The target is a BetI family transcriptional regulator from Actinoplanes.

Target sequence: MTTSPTPPRRRDAARTRQLLLDVARRRFATAGYAETTVRHIADEAGVNVALISRYFVNKEGLFEAALKAGFAELRATAGDVTPGEVPETIAHQVIGQSTGAGPSNSLLLILRSSGDERADQIRLRFLHLFAEKLAKAALLQGGDPDILRAQILLSTAIGLTLMRAAHLEPLASASAEDLIAPIREIVEVLIKKNHS

Starting antibody Fv, numbered sequentially along each chain: VH: QVELVQSGAEVKKPGESLKISCKGSGYTFTDHYIGWVRQAPGKGLEWMGIIDPDDSDTSYSPSFQGQVTISADKSISTAYLQWSSLKASDTAMYYCARGLTPLDPWNFDYWGQGTLVTVSS VL: DIALTQPASVSGSPGQSITISCTGTSSDVGRYNSFSWYQQHPGKAPKLMIYEVNKRPSGVSNRFSGSKSGNTASLTISGLQAEDEADYYCSSSDFPKFRNVFGGGTKLTVL

Structure prediction before any mutation:
Amino acid sequence: MTTSPTPPRRRDAARTRQLLLDVARRRFATAGYAETTVRHIADEAGVNVALISRYFVNKEGLFEAALKAGFAELRATAGDVTPGEVPETIAHQVIGQSTGAGPSNSLLLILRSSGDERADQIRLRFLHLFAEKLAKAALLQGGDPDILRAQILLSTAIGLTLMRAAHLEPLASASAEDLIAPIREIVEVLIKKNHS
Amino acid sequence: QVELVQSGAEVKKPGESLKISCKGSGYTFTDHYIGWVRQAPGKGLEWMGIIDPDDSDTSYSPSFQGQVTISADKSISTAYLQWSSLKASDTAMYYCARGLTPLDPWNFDYWGQGTLVTVSS
Amino acid sequence: DIALTQPASVSGSPGQSITISCTGTSSDVGRYNSFSWYQQHPGKAPKLMIYEVNKRPSGVSNRFSGSKSGNTASLTISGLQAEDEADYYCSSSDFPKFRNVFGGGTKLTVL
Repeated sequence: MTTSPTPPRRRDAARTRQLLLDVARRRFATAGYAETTVRHIADEAGVNVALISRYFVNKEGLFEAALKAGFAELRATAGDVTPGEVPETIAHQVIGQSTGAGPSNSLLLILRSSGDERADQIRLRFLHLFAEKLAKAALLQGGDPDILRAQILLSTAIGLTLMRAAHLEPLASASAEDLIAPIREIVEVLIKKNHS
Repeated sequence: QVELVQSGAEVKKPGESLKISCKGSGYTFTDHYIGWVRQAPGKGLEWMGIIDPDDSDTSYSPSFQGQVTISADKSISTAYLQWSSLKASDTAMYYCARGLTPLDPWNFDYWGQGTLVTVSS
Repeated sequence: DIALTQPASVSGSPGQSITISCTGTSSDVGRYNSFSWYQQHPGKAPKLMIYEVNKRPSGVSNRFSGSKSGNTASLTISGLQAEDEADYYCSSSDFPKFRNVFGGGTKLTVL
């Protein structure tokens, strides 16, 4: 019956596409890009592997979509950011992305080396785009855009998350309230330096 | 079957406002960046800027920062390029173009047909 | 600020191979493997022929190939045909400033 797949209805297609993305994010994060095949993902999602070609073209396209979806998830948990809320947002993200037994799948997807040159280039392209979006959120206070400073701030947030997930005390037990003031000091140094 | 369809040619006078459109179809609109490229008569291509339609994050060439507004309405799969006050030097062909992949704002695989904007007194 | 320099024109006869160069003004241009090539026929929108130095999108003939050496990218067209007569633009990314740049374009004439 499923050997000659009829395309899913539009609502079912959206659900199927999202299911494939959710499975892909988890498998790429936990097993890595090189060890994960599109057949592994389709089998776990319970769908025909041909649907991956239809929605994402190939494994690389699925990986790119998974990275972009992971960023959308991070933004959803942060909410809209206003001037002055950047340190609070970072603090809550650091805690949220280090809850449980380790870094979130979204973070692992960003950081995990694949051993595949093309996948590594895709990850670096994503990190550049992520830093740009962070720079705009952090620089709404009227500074010049400076991607390097945003990359340093991003690296700080990631490092805090990883060290919390590694159970480094007192960082791992720090509350959002404990983290906000030190993070604000870092943000102010990096972002406010664009005065003439 | 990916297609970008732009609004029709415009003839305007200096000082008038204008908003031109680019409607994407045949793909998930929010998965790809949309870029705008200008080509003055007899001249080369100029990168103006890009937008991520998913969150409306925009980036502009310095030559166009503050001169135009790039926007998108993802509910109708449409990107826009807008001027508040046209100049004669804005006379050009304007193309919209789609980023190659969800993470590639740099390479444009599909292009609109172009919108010719003529600004003369 | 980066800029990309191309020759104003090149020419060749049917069946020959020709090469169009594109040179960046900064060593950073060559570092990121971001060179792309677009073909534009008169009155038409540009078409992506090569991206990431040497990759062809689906549907682009293998007569088109790309390479780079340092800050200089090259587009090679083998087996030149009359329909290859067009303007060719290189493009590269200015990653520190999160923007693209186009070269000035090269007119290819098929003799």

All structures and binding outcomes here are computed; none is measured.

## Heavy-chain Y33W

Heavy-chain Tyr33 only brushes the target's Leu129 and Lys133. Would Y33W help or hurt the interaction? Help, according to the prediction. Tryptophan keeps those light contacts and also grazes target Glu132, so its larger ring may fill the space better. This variant becomes the reference, the design we build on and compare against.

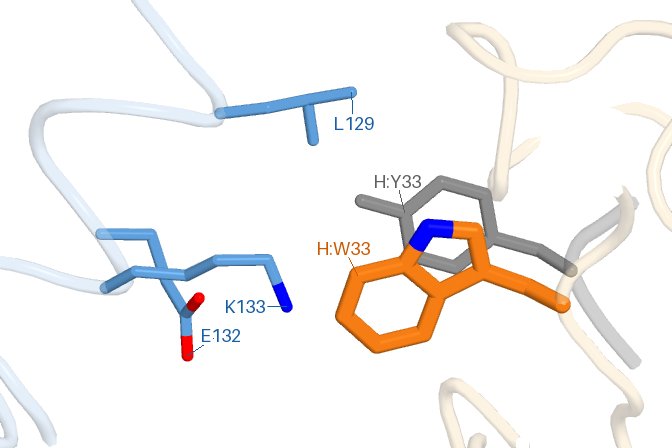
Heavy-chain Y33W, with the old side chain in gray, the new one in orange, and target Leu129, Glu132 and Lys133 in blue. In every panel, a dashed line is a polar contact in that particular model; the text counts only contacts that most of the models share.

## Heavy-chain S59D and W106L, light-chain F95T

Heavy-chain Ser59 hydrogen-bonds to target Lys136. Heavy-chain Trp106 grazes target His128, which light-chain Phe95 holds through packing and a backbone hydrogen bond. Do S59D, W106L and F95T together make a weaker binder? Yes, a far weaker one in the prediction.

Asp59 forms salt bridges with target Lys133 and Lys136, but Leu106 and Thr95 both let go of His128. That loss may outweigh the new bridges, though no single replacement can be blamed.

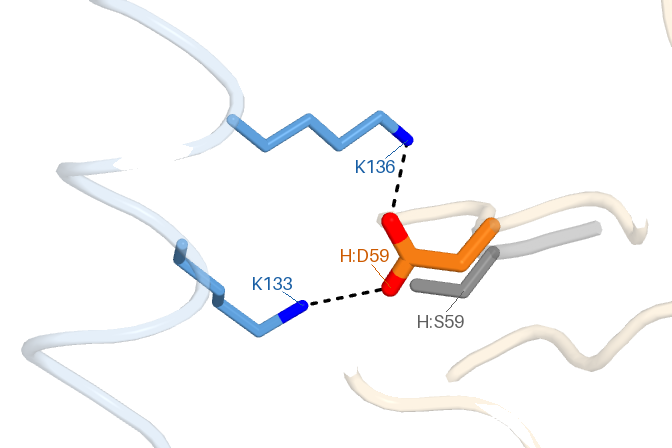
Heavy-chain S59D beside target Lys133 and Lys136, with the old binder overlaid on the new pose.

## Heavy-chain P105V

Heavy-chain Pro105 rests against target Leu129. How does P105V change affinity? It is predicted to lower it sharply. Valine still meets Leu129, but light-chain Phe95 loses its backbone hydrogen bond to target His128, and light-chain Phe98 stops packing there. Proline's rigidity probably shapes CDR-H3 in a way that supports the neighboring loop.

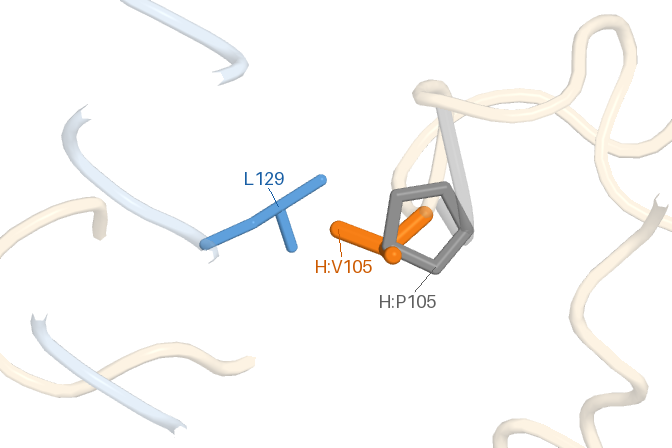
Heavy-chain P105V beside target Leu129.

## Heavy-chain S59E

Does binding survive intact when S59E alone replaces heavy-chain Ser59, the hydrogen-bond partner of target Lys136? No, predicted binding weakens greatly. Glutamate makes a salt bridge with Lys136, yet the same light-chain contacts with target His128 disappear as with P105V. A longer, charged side chain may nudge the binder out of position.

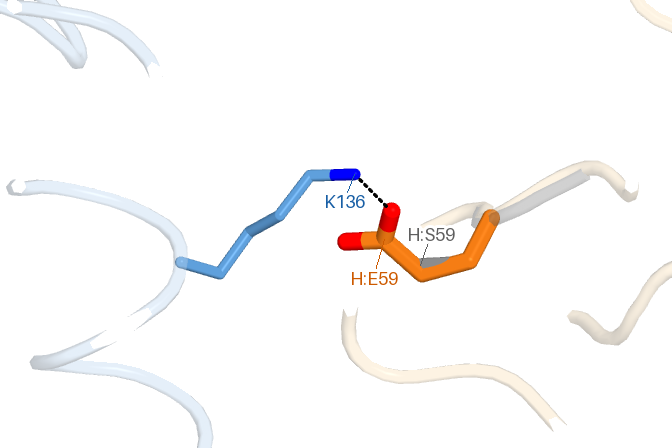
Heavy-chain S59E beside target Lys136, with the old binder overlaid on the new pose.

## Heavy-chain W33Q and D57Y, light-chain K97Y

Heavy-chain Trp33 skims target Leu129, Glu132 and Lys133. Heavy-chain Asp57 pairs with target Lys133 and Lys136 while sitting near the like-charged Glu132, and light-chain Lys97 lies against target Asp144. Is combining W33Q, D57Y and K97Y neutral for binding? No, it is modelled as detrimental.

Tyr57 hydrogen-bonds to Glu132 and leans on both lysines, and Tyr97 extends to target Pro145. However, the Asp57 salt bridges are gone and Gln33 makes no lasting contact, which may cost more than the tyrosines return.

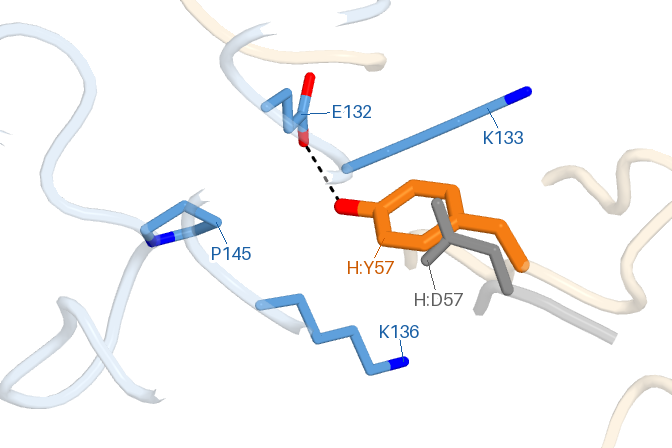
Heavy-chain D57Y with target Glu132, Lys133, Lys136 and Pro145.

## Light-chain P96L

Light-chain Pro96 shares a backbone-to-backbone hydrogen bond with target Ile147. Is the binder improved by P96L? It appears not; predicted binding is much worse. Leucine presses against Ile147, but the hydrogen bond is lost, suggesting that this spot values polar pairing over greasy bulk.

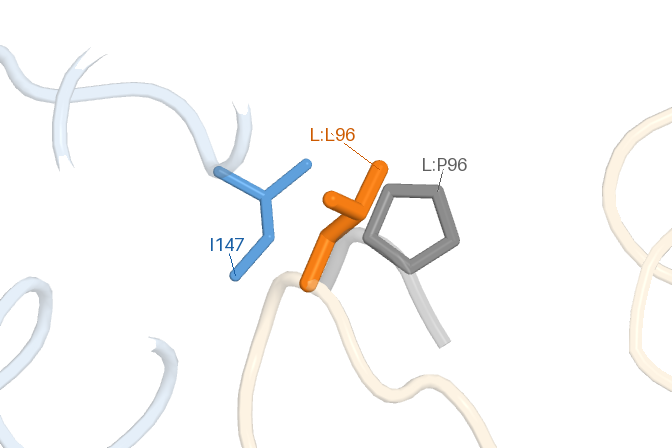
Light-chain P96L beside target Ile147.

## Heavy-chain W106L, light-chain F95R and P96N

Heavy-chain Trp106 and light-chain Phe95 meet target His128, while light-chain Pro96 bonds to the backbone of target Ile147. Would W106L, F95R and P96N together help or hurt? They are predicted to help, and all three enter the reference.

Leu106 has no stable contact, and Arg95 preserves the packing and backbone bond at His128. Asn96 keeps proline's backbone pairing and adds hydrogen bonds to target Asp146 and the backbone of Ile147 and Leu148. This network plausibly explains the gain, although P96N is not tested alone.

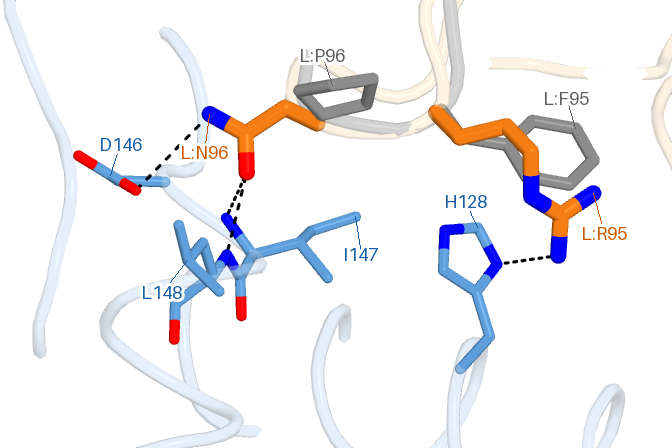
Light-chain P96N and F95R with target His128, Asp146, Ile147 and Leu148.

## Heavy-chain T101G

Heavy-chain Thr101 sits against target Glu64 and hydrogen-bonds to it. Does T101G make a weaker binder? Yes, computed binding is far weaker. Glycine has no side chain to hold Glu64, and light-chain Asn96 also loses hydrogen bonds to target Asp146 and Ile147. A more flexible CDR-H3 may unsettle the wider interface.

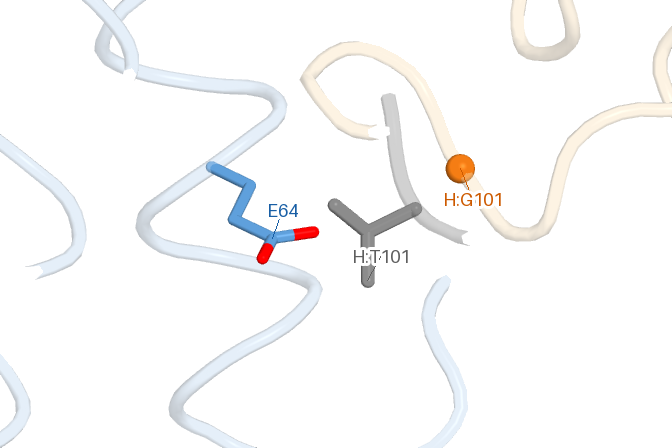
Heavy-chain T101G beside target Glu64.

## Heavy-chain W33Y

In the current reference, heavy-chain Trp33 nestles against target Leu129. What does W33Y, a return to tyrosine, do to affinity? Predicted affinity drops steeply. Tyrosine only just reaches target Leu129 and Lys133, again suggesting that the larger ring fits this stretch of helix better.

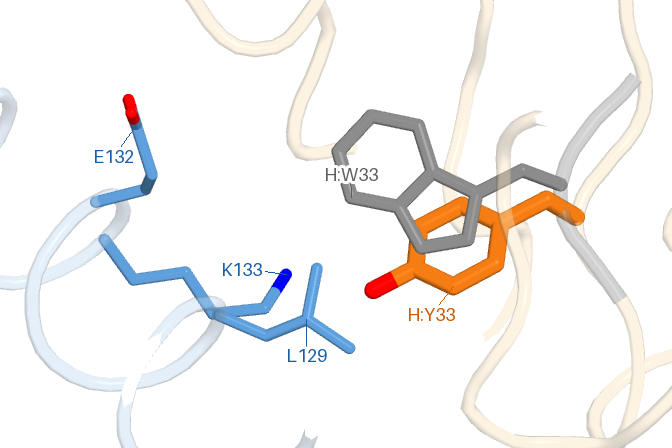
Heavy-chain W33Y with target Leu129, Glu132 and Lys133.

## Heavy-chain D104S

Heavy-chain Asp104 makes only glancing contact with target Arg125. Does binding come through D104S intact? No, it weakens severely in the model. Serine gains a hydrogen bond to Arg125, but heavy-chain Ser59 loses its bond to target Lys136, and light-chain Arg95 its backbone bond to target His128. Aspartate may matter through loop shape or longer-range attraction to the arginine.

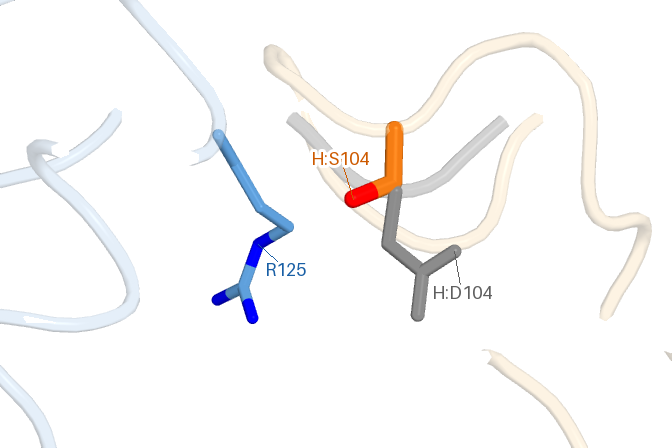
Heavy-chain D104S beside target Arg125.

## Heavy-chain D31Q

Heavy-chain Asp31 forms a salt bridge with target Arg17 and a backbone hydrogen bond to target Lys68. Is D31Q a neutral change? No, it is predicted to be highly detrimental. Glutamine merely brushes target Arg17, Ala65 and Lys68, and light-chain hydrogen bonds to target His128, Asp146 and Ile147 are lost too. The negative charge likely anchors this edge of the interface.

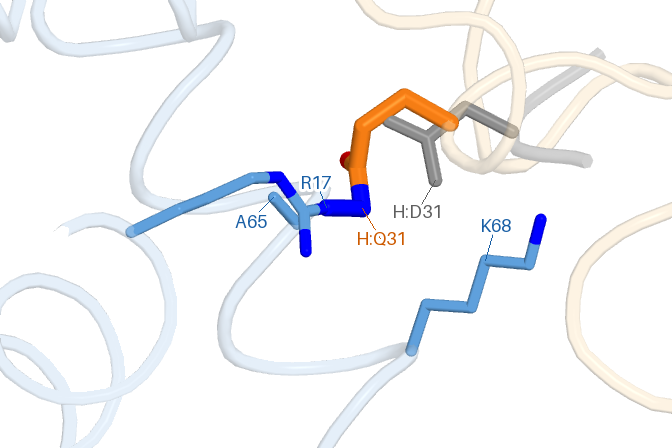
Heavy-chain D31Q with target Arg17, Ala65 and Lys68.

## Light-chain R95L

Light-chain Arg95 lies against target His128 and bonds to it through its own backbone. Does R95L improve the binder? It appears so: predicted binding is stronger, and this variant becomes the reference. Leucine makes the same contacts, so they don't explain the gain. Perhaps it offers enough packing without the cost of partly burying a charge.

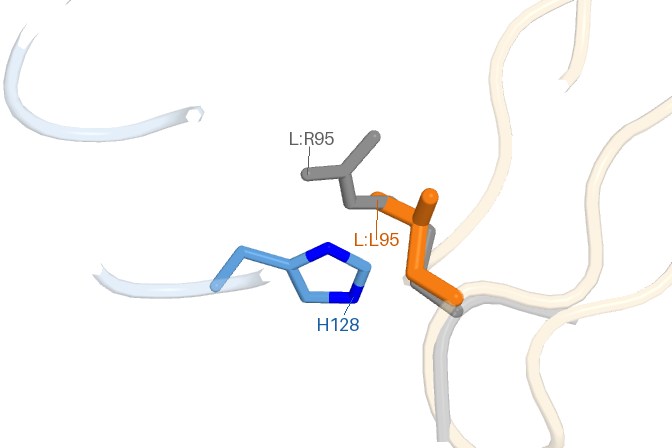
Light-chain R95L beside target His128.

## Light-chain F98Q

Light-chain Phe98 fits against target His128, Leu129, Glu132 and Ile147. Would F98Q help or hurt? Hurt, the prediction says. Glutamine retains Leu129 and Glu132 but gives up His128 and Ile147, and light-chain Leu95 loses its backbone bond to His128. The aromatic ring seems better suited to spanning the target's helix and loop.

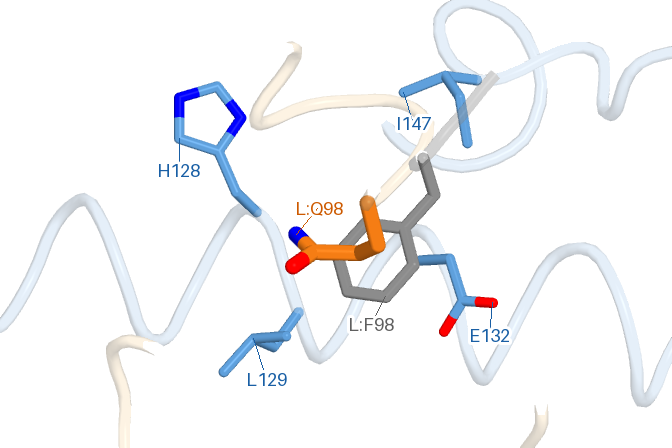
Light-chain F98Q with target His128, Leu129, Glu132 and Ile147.

## Heavy-chain S59R

Heavy-chain Ser59 now touches target Glu132 and Lys136 only lightly. Does S59R make a weaker binder? Yes, modelled binding is weaker. Arginine forms a salt bridge with Glu132 and bonds to its backbone, but also brings positive charge against Lys136, while light-chain Asn96 loses hold of target Asp146. As with the acidic replacements, a larger, charged residue here may disturb the fit elsewhere.

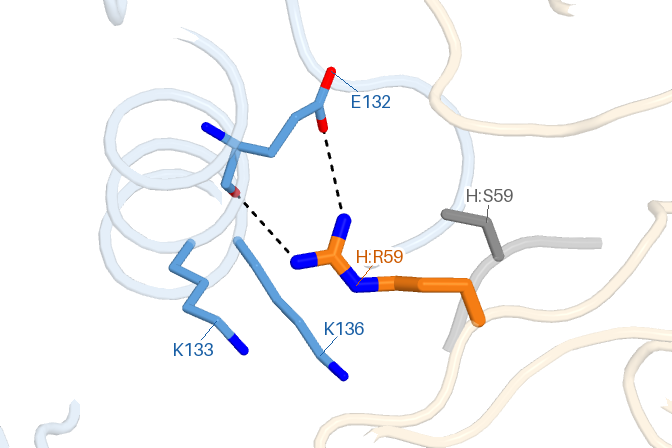
Heavy-chain S59R with target Glu132, Lys133 and Lys136.

## What this target wants

The best design overall carries heavy-chain Y33W and W106L with light-chain F95L and P96N. It is predicted to bind far better than the start, with a confidently modelled interface.

Its sequence: VH: QVELVQSGAEVKKPGESLKISCKGSGYTFTDHWIGWVRQAPGKGLEWMGIIDPDDSDTSYSPSFQGQVTISADKSISTAYLQWSSLKASDTAMYYCARGLTPLDPLNFDYWGQGTLVTVSS VL: DIALTQPASVSGSPGQSITISCTGTSSDVGRYNSFSWYQQHPGKAPKLMIYEVNKRPSGVSNRFSGSKSGNTASLTISGLQAEDEADYYCSSSDLNKFRNVFGGGTKLTVL

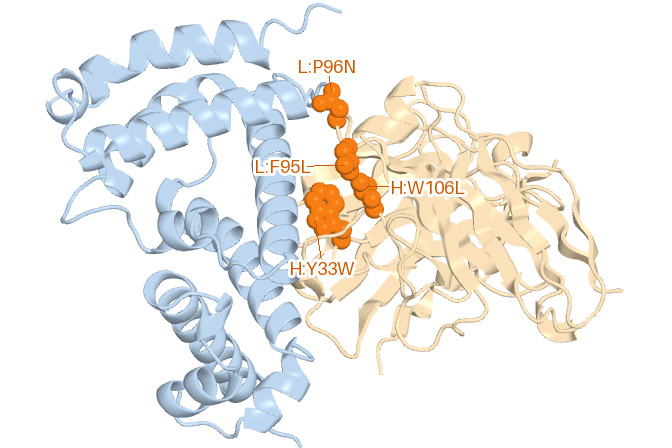
The final complex, with the target in pale blue, the binder in pale orange, and side chains that differ from the start as orange spheres.

The predictions favor an acidic heavy-chain surface facing the target's basic residues: Asp31 for Arg17, and Asp52, Asp54, Asp55 and Asp57 for the patch formed by Lys68, Arg75, Lys133 and Lys136. They also favor a large aromatic at heavy-chain position 33, against target Leu129, and a small, neutral serine at 59. In CDR-H3, Thr101 supplies a hydrogen bond to target Glu64, Pro102 and Leu103 add nonpolar packing, and Asp104 and Pro105 are worth keeping.

On the light chain, the models prefer leucine at 95 against target His128, a hydrogen-bonding asparagine at 96 for the target loop from Asp146 to Leu148, and an aromatic ring at 98. Light-chain Glu52 and Arg99 pair with target Arg125 and Asp144, respectively.

The predictions argue against charge at heavy-chain position 59, leucine at light-chain position 96, and replacements that may loosen CDR-H3. Be wary of a new local contact that comes at the expense of the light chain's hold on target His128 or the nearby loop.